Changing a minibinder against a Setaria Copia-like protein

The target is a retrotransposon Copia-like N-terminal domain-containing protein from Setaria, and the sequence used may be a single domain of it. Its binding site spans several helices, short strands and proline-rich loops.

Target sequence: MWPLEVTSPIQPPPNNRWYHKEHQQVLKVEVLVEQAQPPHFDGISYAKWKSSMREYLMAINAAFWNFVSVGITFPPEDATLSQDQALDFQHNYQALHLIKSSLCAKEFDKVDGLQSAKEVWDTLFINHQGT

The starting binder has 81 residues in two helices: SDDDDEDRRRRRVIRSFYRKMSRLVRRAARSHKREIREDAEESGSDEDAALAAEWLAYADAEEAYVLDELDALERRELRRR

Backbone model:
């Protein structure tokens, strides 16, 4: 069951005035379960890992690679968040989770505090470019 | 030990992911409830106020359900090695 879609079974009120476009759902959450492990980055074979990791992300969901390569903008905390924006942020966090999970301890420590998949990916590129 | 350090990092990555997901859920629910309240206030009718109360209760229940499921998924992933 991949991905697992988390949605409430609770029925909305009969009047659909405030119904989300994702029928009977305020919130649609997708979580990857029982996924194959990502390619491991040992801190040494960067070019090989980069290629394998890109293919791994694309095979799971093409949207993951889009957020790694293009990135995502986080609106201010008080800004209204559409359902489509929420799903995009979920995909970014999923890609971020997979990338961080692939890293050896030393490389993880360099990117631990970064909040987006693109930030992590670009930092690893800069750190290993020309070496 | 190195195994203990690796396990702590794994748990940190998992907890960080679910924390971010839960924050998005709360934010989306907050936006939905804000829309309900603003629309009902603009209308000004007692009937729309009563309907909005039902929709706010629905939005709260839906949010609680999804957050509880995310907590369960987090616990499942943390137990898996």
């Amino acid at each position: 069951m991949w991905p697992l879609e988390v949605t409430s079974p609770i029925q909305p009120p009969p009047n659909n005035r405030w119904y989300h476009k994702e029928h009977q759902q305020v919130l649609k959450v997708e979580v990857l379960v029982e996924q194959a492990q990502p390619p491991h980055f040992d801190g040494i074979s960067y070019a090989k890992w980069k290629s394998s990791m890109r293919e791994y992300l694309m095979a799971i969901n093409a949207a993951f690679w889009n957020f790694v390569s293009v990135g995502i903008t986080f609106p201010p905390e008080d800004a209204t968040l559409s359902q489509d924006q929420a799903l995009d942020f979920q995909h970014n966090y999923q890609a971020l989770h997979l990338i961080k999970s692939s890293l050896c301890a030393k490389e993880f420590d360099k990117v631990d505090g970064l909040q987006s998949a693109k930030e992590v990916w670009d930092t690893l590129f800069i750190n290993h470019q020309g070496t | 030990s190195d195994d203990d350090d690796e396990d702590r990092r794994r748990r940190r990555v998992i907890r960080s992911f679910y924390r971010k997901m839960s924050r998005l859920v709360r934010r989306a629910a907050r936006s939905h409830k804000r829309e309900i309240r603003e629309d009902a206030e603009e209308s000004g009718s007692d009937e729309d106020a009563a309907l909005a109360a039902e929709w706010l209760a629905y939005a709260d229940a839906e949010e609680a359900y999804v957050l509880d499921e995310l907590d369960a998924l987090e616990r499942r992933e943390l137990r898996r090695r």

All the structures and changes in binding described here come from computation, and none was measured. Each design is compared with the parent sequence, meaning the best one so far, and its mutations are carried forward only where stated.

What do L51->E and L73->A do together? In the binder's second helix, L51 rests against target N15 and W18, and L73 against target L4 and V31.

Result: Predicted binding is unchanged. Binder E51 keeps its neighbors and adds a salt bridge to target R17 and a hydrogen bond to the W18 backbone, while A73 no longer reaches target L4. The gains and losses may cancel.

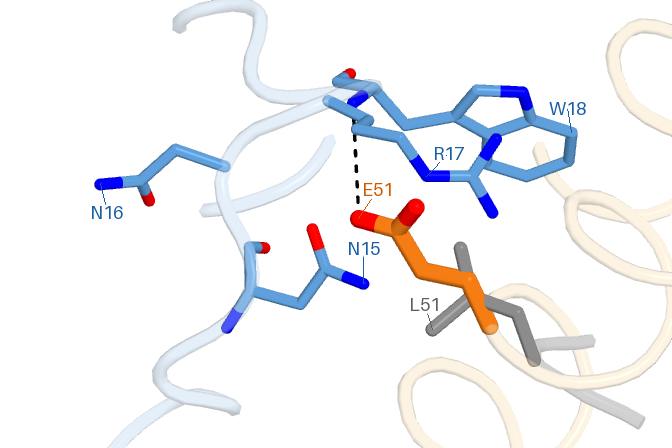
Binder L51->E near target N15, R17 and W18, with the old side chain gray, the new one orange and target residues blue. Only one of the repeated predictions is pictured each time, with dashes for its possible hydrogen bonds; the description keeps to bonds found in a majority of the models.

How does the binder respond to F17->T with D48->E? Its F17, in the first helix, lies against target Y93, Q94 and H97, and its D48, in the second, forms a salt bridge with target R17.

Result: Predicted affinity falls. Of the ring's partners, T17 keeps only target H97, to which it hydrogen-bonds. Binder E48 retains the salt bridge and also touches target W18, so the lost aromatic packing is the likelier cause.

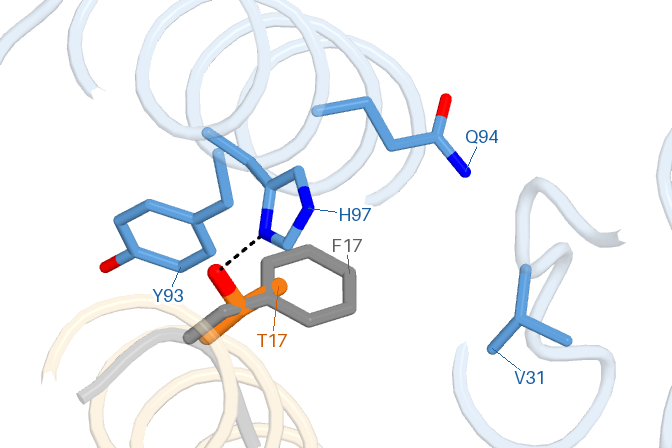
Binder F17->T with target V31, Y93, Q94 and H97.

What about F17->T alone, replacing the ring beside target Y93, Q94 and H97?

Result: Predicted affinity falls sharply. Binder T17 again reaches only target H97, and binder E77 loses its hydrogen bond to that histidine. A small polar side chain apparently cannot cover this broad helical surface. The comparison suggests that D48->E softens the loss in the previous design.

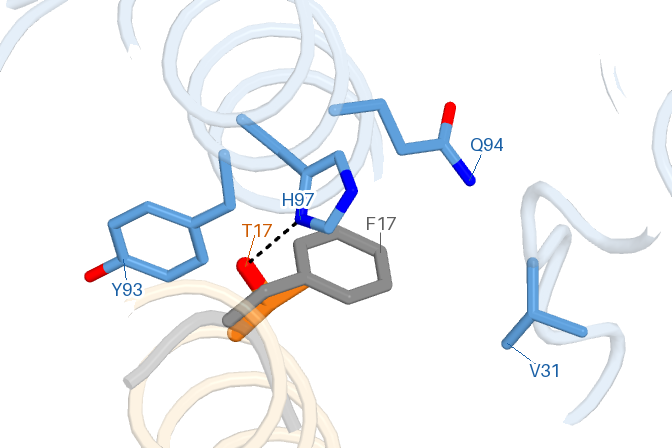
Binder F17->T beside target Y93, Q94 and H97.

What follows from R9->A? This arginine, early in the binder's first helix, sits against target A105 and F108.

Result: Predicted binding is improved, and this design becomes the parent sequence. Alanine keeps both contacts. Nearby, binder R8 gains a salt bridge to target D109 and binder V13 reaches target S101, although binder R23 loses its bridge to target E77. A small side chain may let the helix settle more comfortably here.

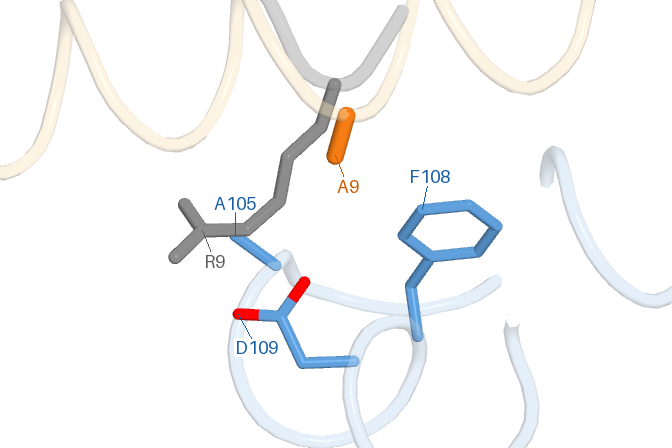
Binder R9->A with target A105, F108 and D109.

Does Y18->F make a difference? It removes the hydroxyl from a first-helix ring that touches target V31.

Result: Predicted affinity stays about level. Binder F18 still meets V31, suggesting that this nonpolar contact has little use for the hydroxyl.

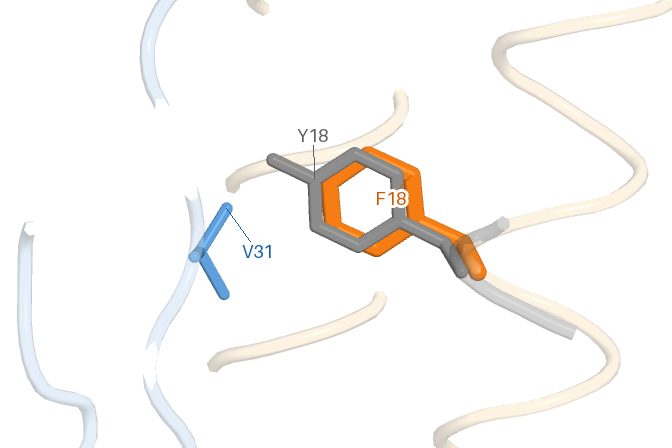
Binder Y18->F next to target V31.

What happens with K20->S and H32->R, both in the first helix? Binder K20 touches target Y93 and lies near the positive charge of target K100. Binder H32 touches target H23 and hydrogen-bonds to the W18 backbone.

Result: Predicted affinity rises, and both mutations join R9->A in the parent sequence. Binder S20 stays against target Y93 and hydrogen-bonds to Q115. Binder R32 forms a salt bridge with target E22, bonds to the Q25 backbone and lies against V26, while neighboring binder S31 engages target L81. Relief of charge repulsion and the new polar contacts are both plausible reasons, but this design cannot separate them.

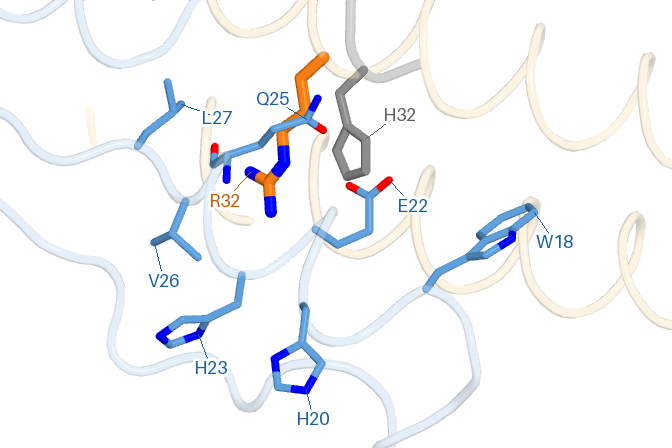
Binder H32->R among target W18, E22, H23, Q25 and V26.

How does E6->V fare? Near the start of the first helix, binder E6 touches target C104 and A105 and hydrogen-bonds to the A105 backbone.

Result: Predicted binding is reduced. Valine only grazes A105. That target residue begins a helix, where exposed backbone NH groups tend to welcome a carboxylate, so the missing hydrogen bond probably matters.

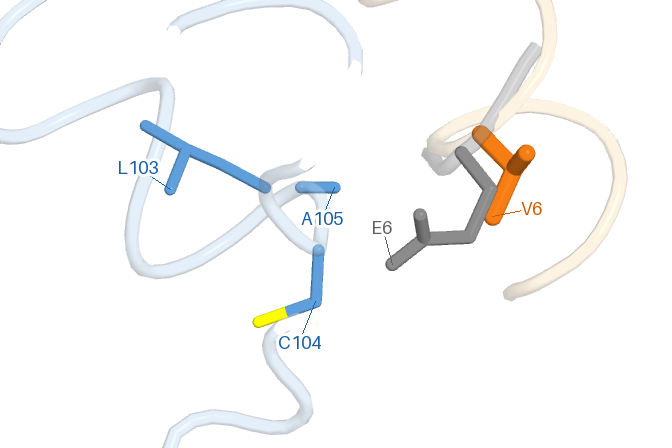
Binder E6->V with target L103, C104 and A105.

What comes of pairing S20->M with R76->N? Binder S20 contacts target Y93 and Q115, and binder R76, late in the second helix, leans on target V33.

Result: There is no clear change in predicted binding. Methionine trades the hydrogen bond for packing against target Y93, L96 and Q115, while N76 makes no lasting contact. Either both mutations are tolerated or their effects offset each other.

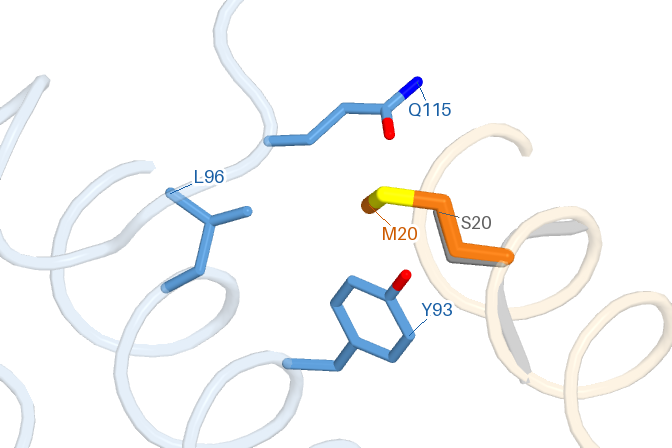
Binder S20->M with target Y93, L96 and Q115.

And if Y18->F comes with E62->D? Binder Y18 meets target V31, and binder E62, midway along the second helix, meets target S8.

Result: Predicted affinity holds steady. The ring still touches V31, while D62 hydrogen-bonds to target S8 and reaches V26. Binder E77 loses its bond to target H97, which may balance the additions.

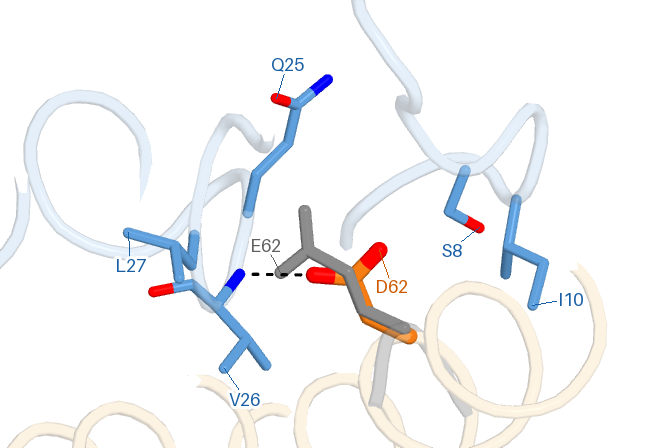
Binder E62->D near target S8, I10 and V26.

What is the effect of D48->E with E63->A? In the second helix, binder D48 pairs with target R17, while E63 has no regular target partner.

Result: Predicted binding is unchanged. The longer acid keeps the salt bridge, and A63 merely brushes target L27. Either acid seems to serve at position 48 in this parent sequence.

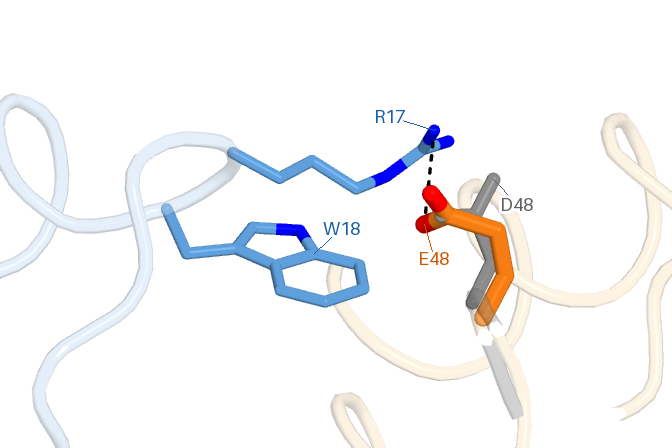
Binder D48->E beside target R17 and W18.

What does the charge reversal E6->K do? The binder's glutamate lies against target C104 and A105, accepting a hydrogen bond from the backbone.

Result: Predicted affinity falls. Lysine finds no stable contact, and binder A9 loses touch with target F108. Like valine, its side chain cannot accept that hydrogen bond, and a positive charge probably suits the start of a target helix poorly.

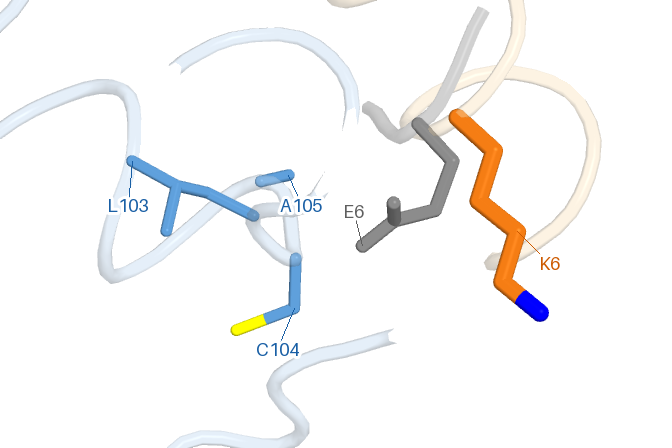
Binder E6->K with target L103, C104 and A105.

Do D5->G and E62->D shift anything? Binder D5, at the start of the first helix, only skims target A105, and binder E62 touches target S8.

Result: The design matches the parent sequence in predicted affinity. Both new residues keep much the same contacts, so side-chain length seems to matter little at these spots.

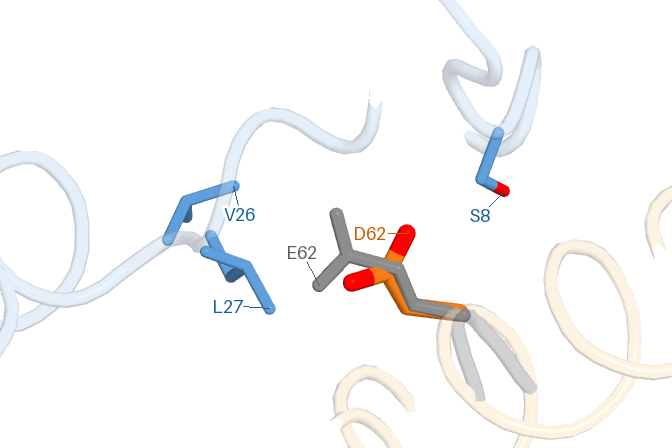
Binder E62->D with target S8, V26 and L27.

How does R27->F compare? From the first helix, binder R27 hydrogen-bonds to the backbone of target loop residues P75, P76 and A79 and rests on target E77 and L81.

Result: Predicted binding is about the same. Phenylalanine gives up those bonds but lies against target P75, E77 and L81. Its nonpolar surface may compensate, so this loop appears to accept either chemistry.

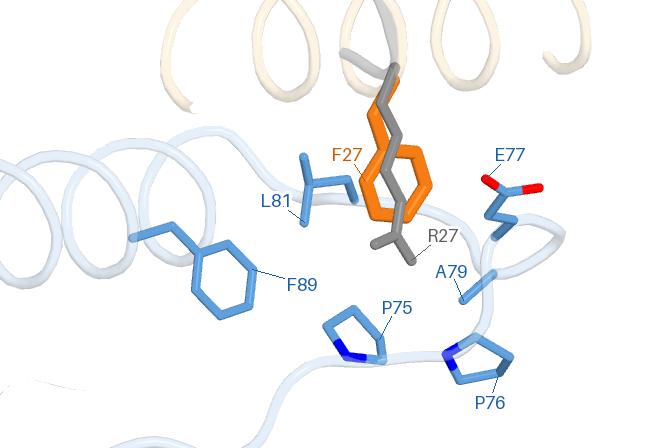
Binder R27->F by target P75, P76, E77, A79 and L81.

What if E6->D shortens the binder acid that touches target C104 and bonds to the A105 backbone?

Result: Predicted affinity is essentially unchanged. Aspartate loses the packing but keeps the hydrogen bond. Taken with valine and lysine, this suggests that the carboxylate and its backbone bond are what count at position 6.

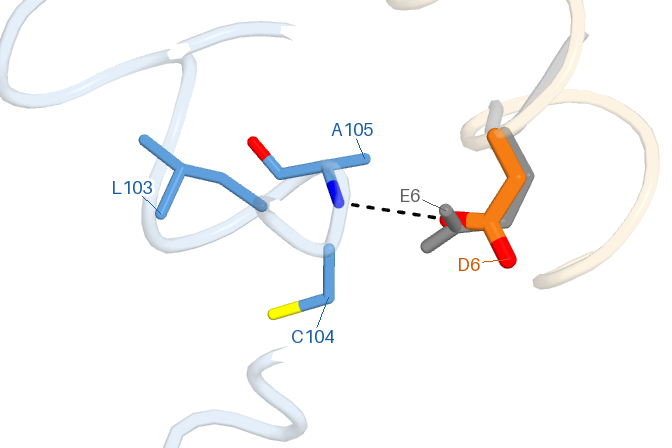
Binder E6->D with target L103, C104 and A105.

Where does S20->D lead? The binder's serine touches target Y93 and hydrogen-bonds to Q115.

Result: Predicted binding hardly moves. Aspartate stays on Y93 without the Q115 bond, so that bond seems dispensable. Designs with serine, methionine or aspartate here perform alike, which fits the idea that any benefit comes from removing lysine's charge near target K100.

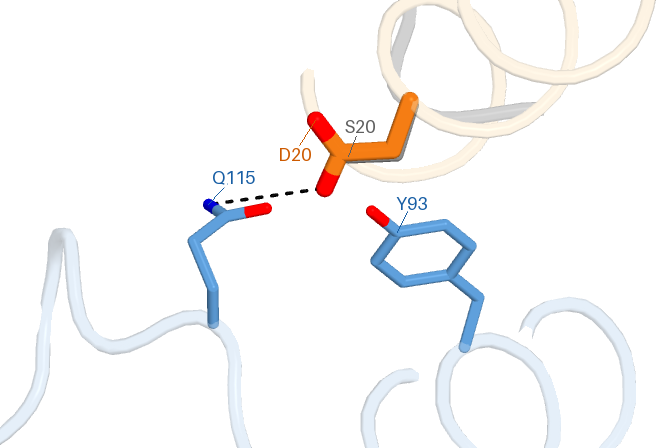
Binder S20->D beside target Y93 and Q115.

What do D5->N and I36->Y bring to the first helix? Binder D5 lightly touches target A105, and binder I36 sits against target E22.

Result: Predicted affinity remains level. Binder N5 is just as peripheral, while Y36 lies against target W18 instead of E22, perhaps exchanging one contact for another of similar worth.

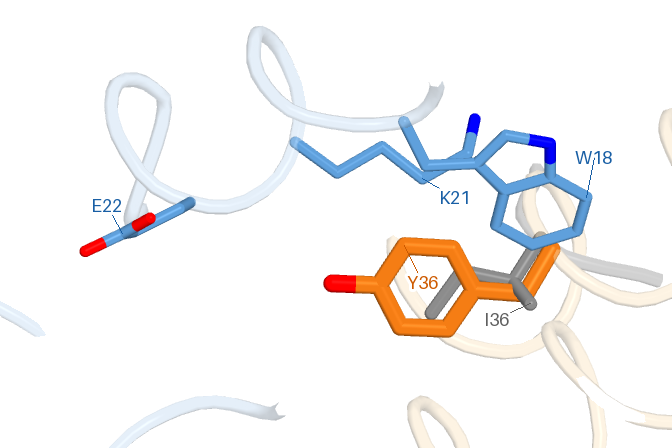
Binder I36->Y with target W18, K21 and E22.

How does R32->H combine with L73->R? Binder R32 engages target E22, Q25 and V26, while binder L73 covers target L4 and V31.

Result: Predicted binding is reduced. Histidine returns to target H23 and the W18 backbone, giving up the salt bridge, and binder S31 lets go of target L81. Binder R73 touches target L4, V6 and V31, placing a charge beside nonpolar strand residues. Either mutation could be responsible.

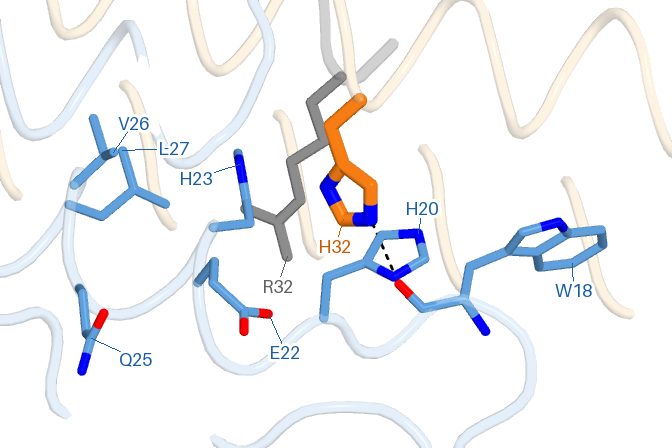
Binder R32->H among target W18, E22, H23, Q25 and V26.

What about D39->I with L73->V? Binder D39, late in the first helix, touches target W18 and forms a salt bridge with K21. Binder L73 meets target L4 and V31.

Result: Predicted binding is unchanged. Binder I39 keeps target W18 without the bridge, and V73 keeps only target L4, while binder F17 now reaches target V31. The lost contacts appear modest or replaceable.

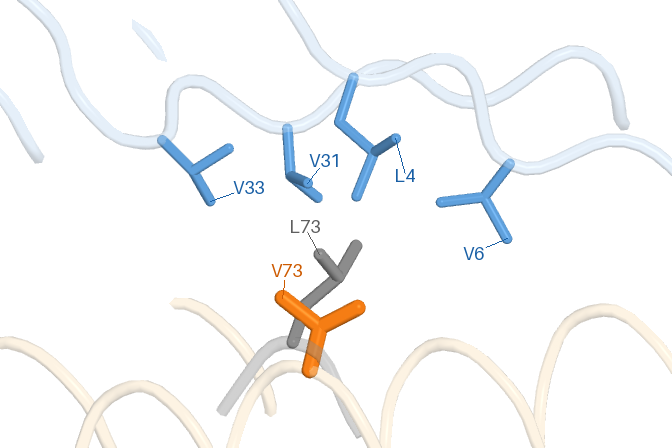
Binder L73->V near target L4, V6, V31 and V33.

What happens when R32->N accompanies E54->F? Binder R32 pairs with target E22 and contacts Q25 and V26, and binder E54, in the second helix, touches target P13.

Result: Predicted affinity stays about the same. Binder N32 makes only glancing contact with target E22, and F54 lies on target P13, which binder Y58 no longer touches. Either arginine is dispensable at position 32, or the new ring against proline makes up for it.

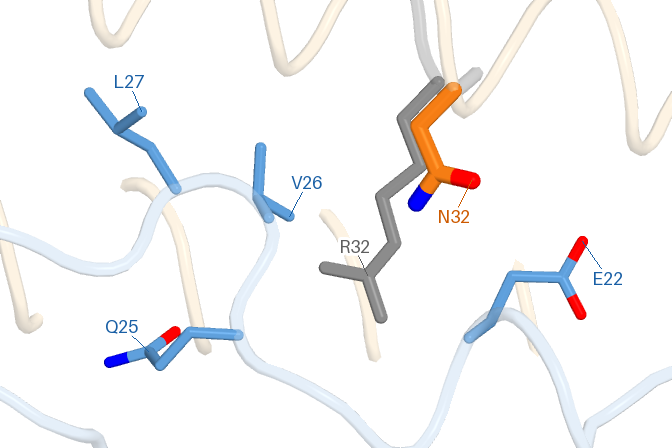
Binder R32->N with target E22, Q25, V26 and L27.

The best design overall carries R9->A, K20->S and H32->R. Its predicted binding is improved over the start, and its interface is modelled with confidence.

Final sequence: SDDDDEDRARRRVIRSFYRSMSRLVRRAARSRKREIREDAEESGSDEDAALAAEWLAYADAEEAYVLDELDALERRELRRR

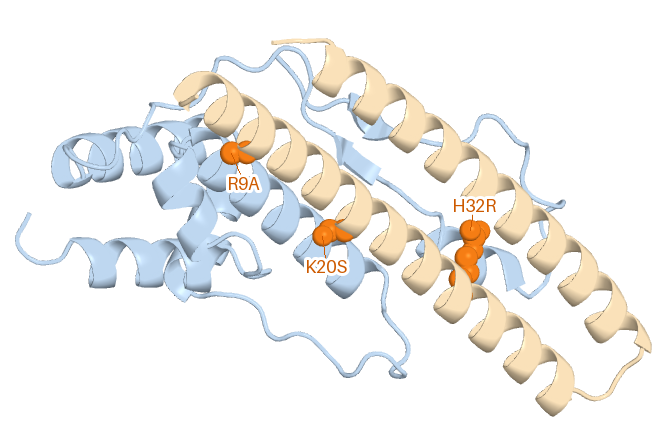
The final complex, with the target pale blue, the binder pale orange and side chains that differ from the start as orange spheres.

What does this target want from a binder? Along the binder's first helix, the predictions favor an acid at position 6 for the target's A105 backbone, a small residue at 9 against target A105 and F108, and a large aromatic at 17 across target Y93, Q94 and H97. They also favor serine at 20 with arginine at 32 over lysine with histidine, although the credit cannot be divided and other residues can stand in at each. Position 27 takes either arginine or phenylalanine against the target's P75 to L81 loop.

In the modelled second helix, binder W55, Y58 and Y65 line the target's proline-rich stretch from T7 to P13, but no mutation tests them. Either acid at binder position 48 pairs with target R17, and designs with leucine, valine or alanine at 73 fare alike beside the target's strands.

The predictions argue most strongly against threonine at binder position 17, and plainly against valine or lysine at 6 and arginine at 9. More tentatively, they favor keeping positive charge away from position 20, near target K100, and from position 73, beside target L4 and V31.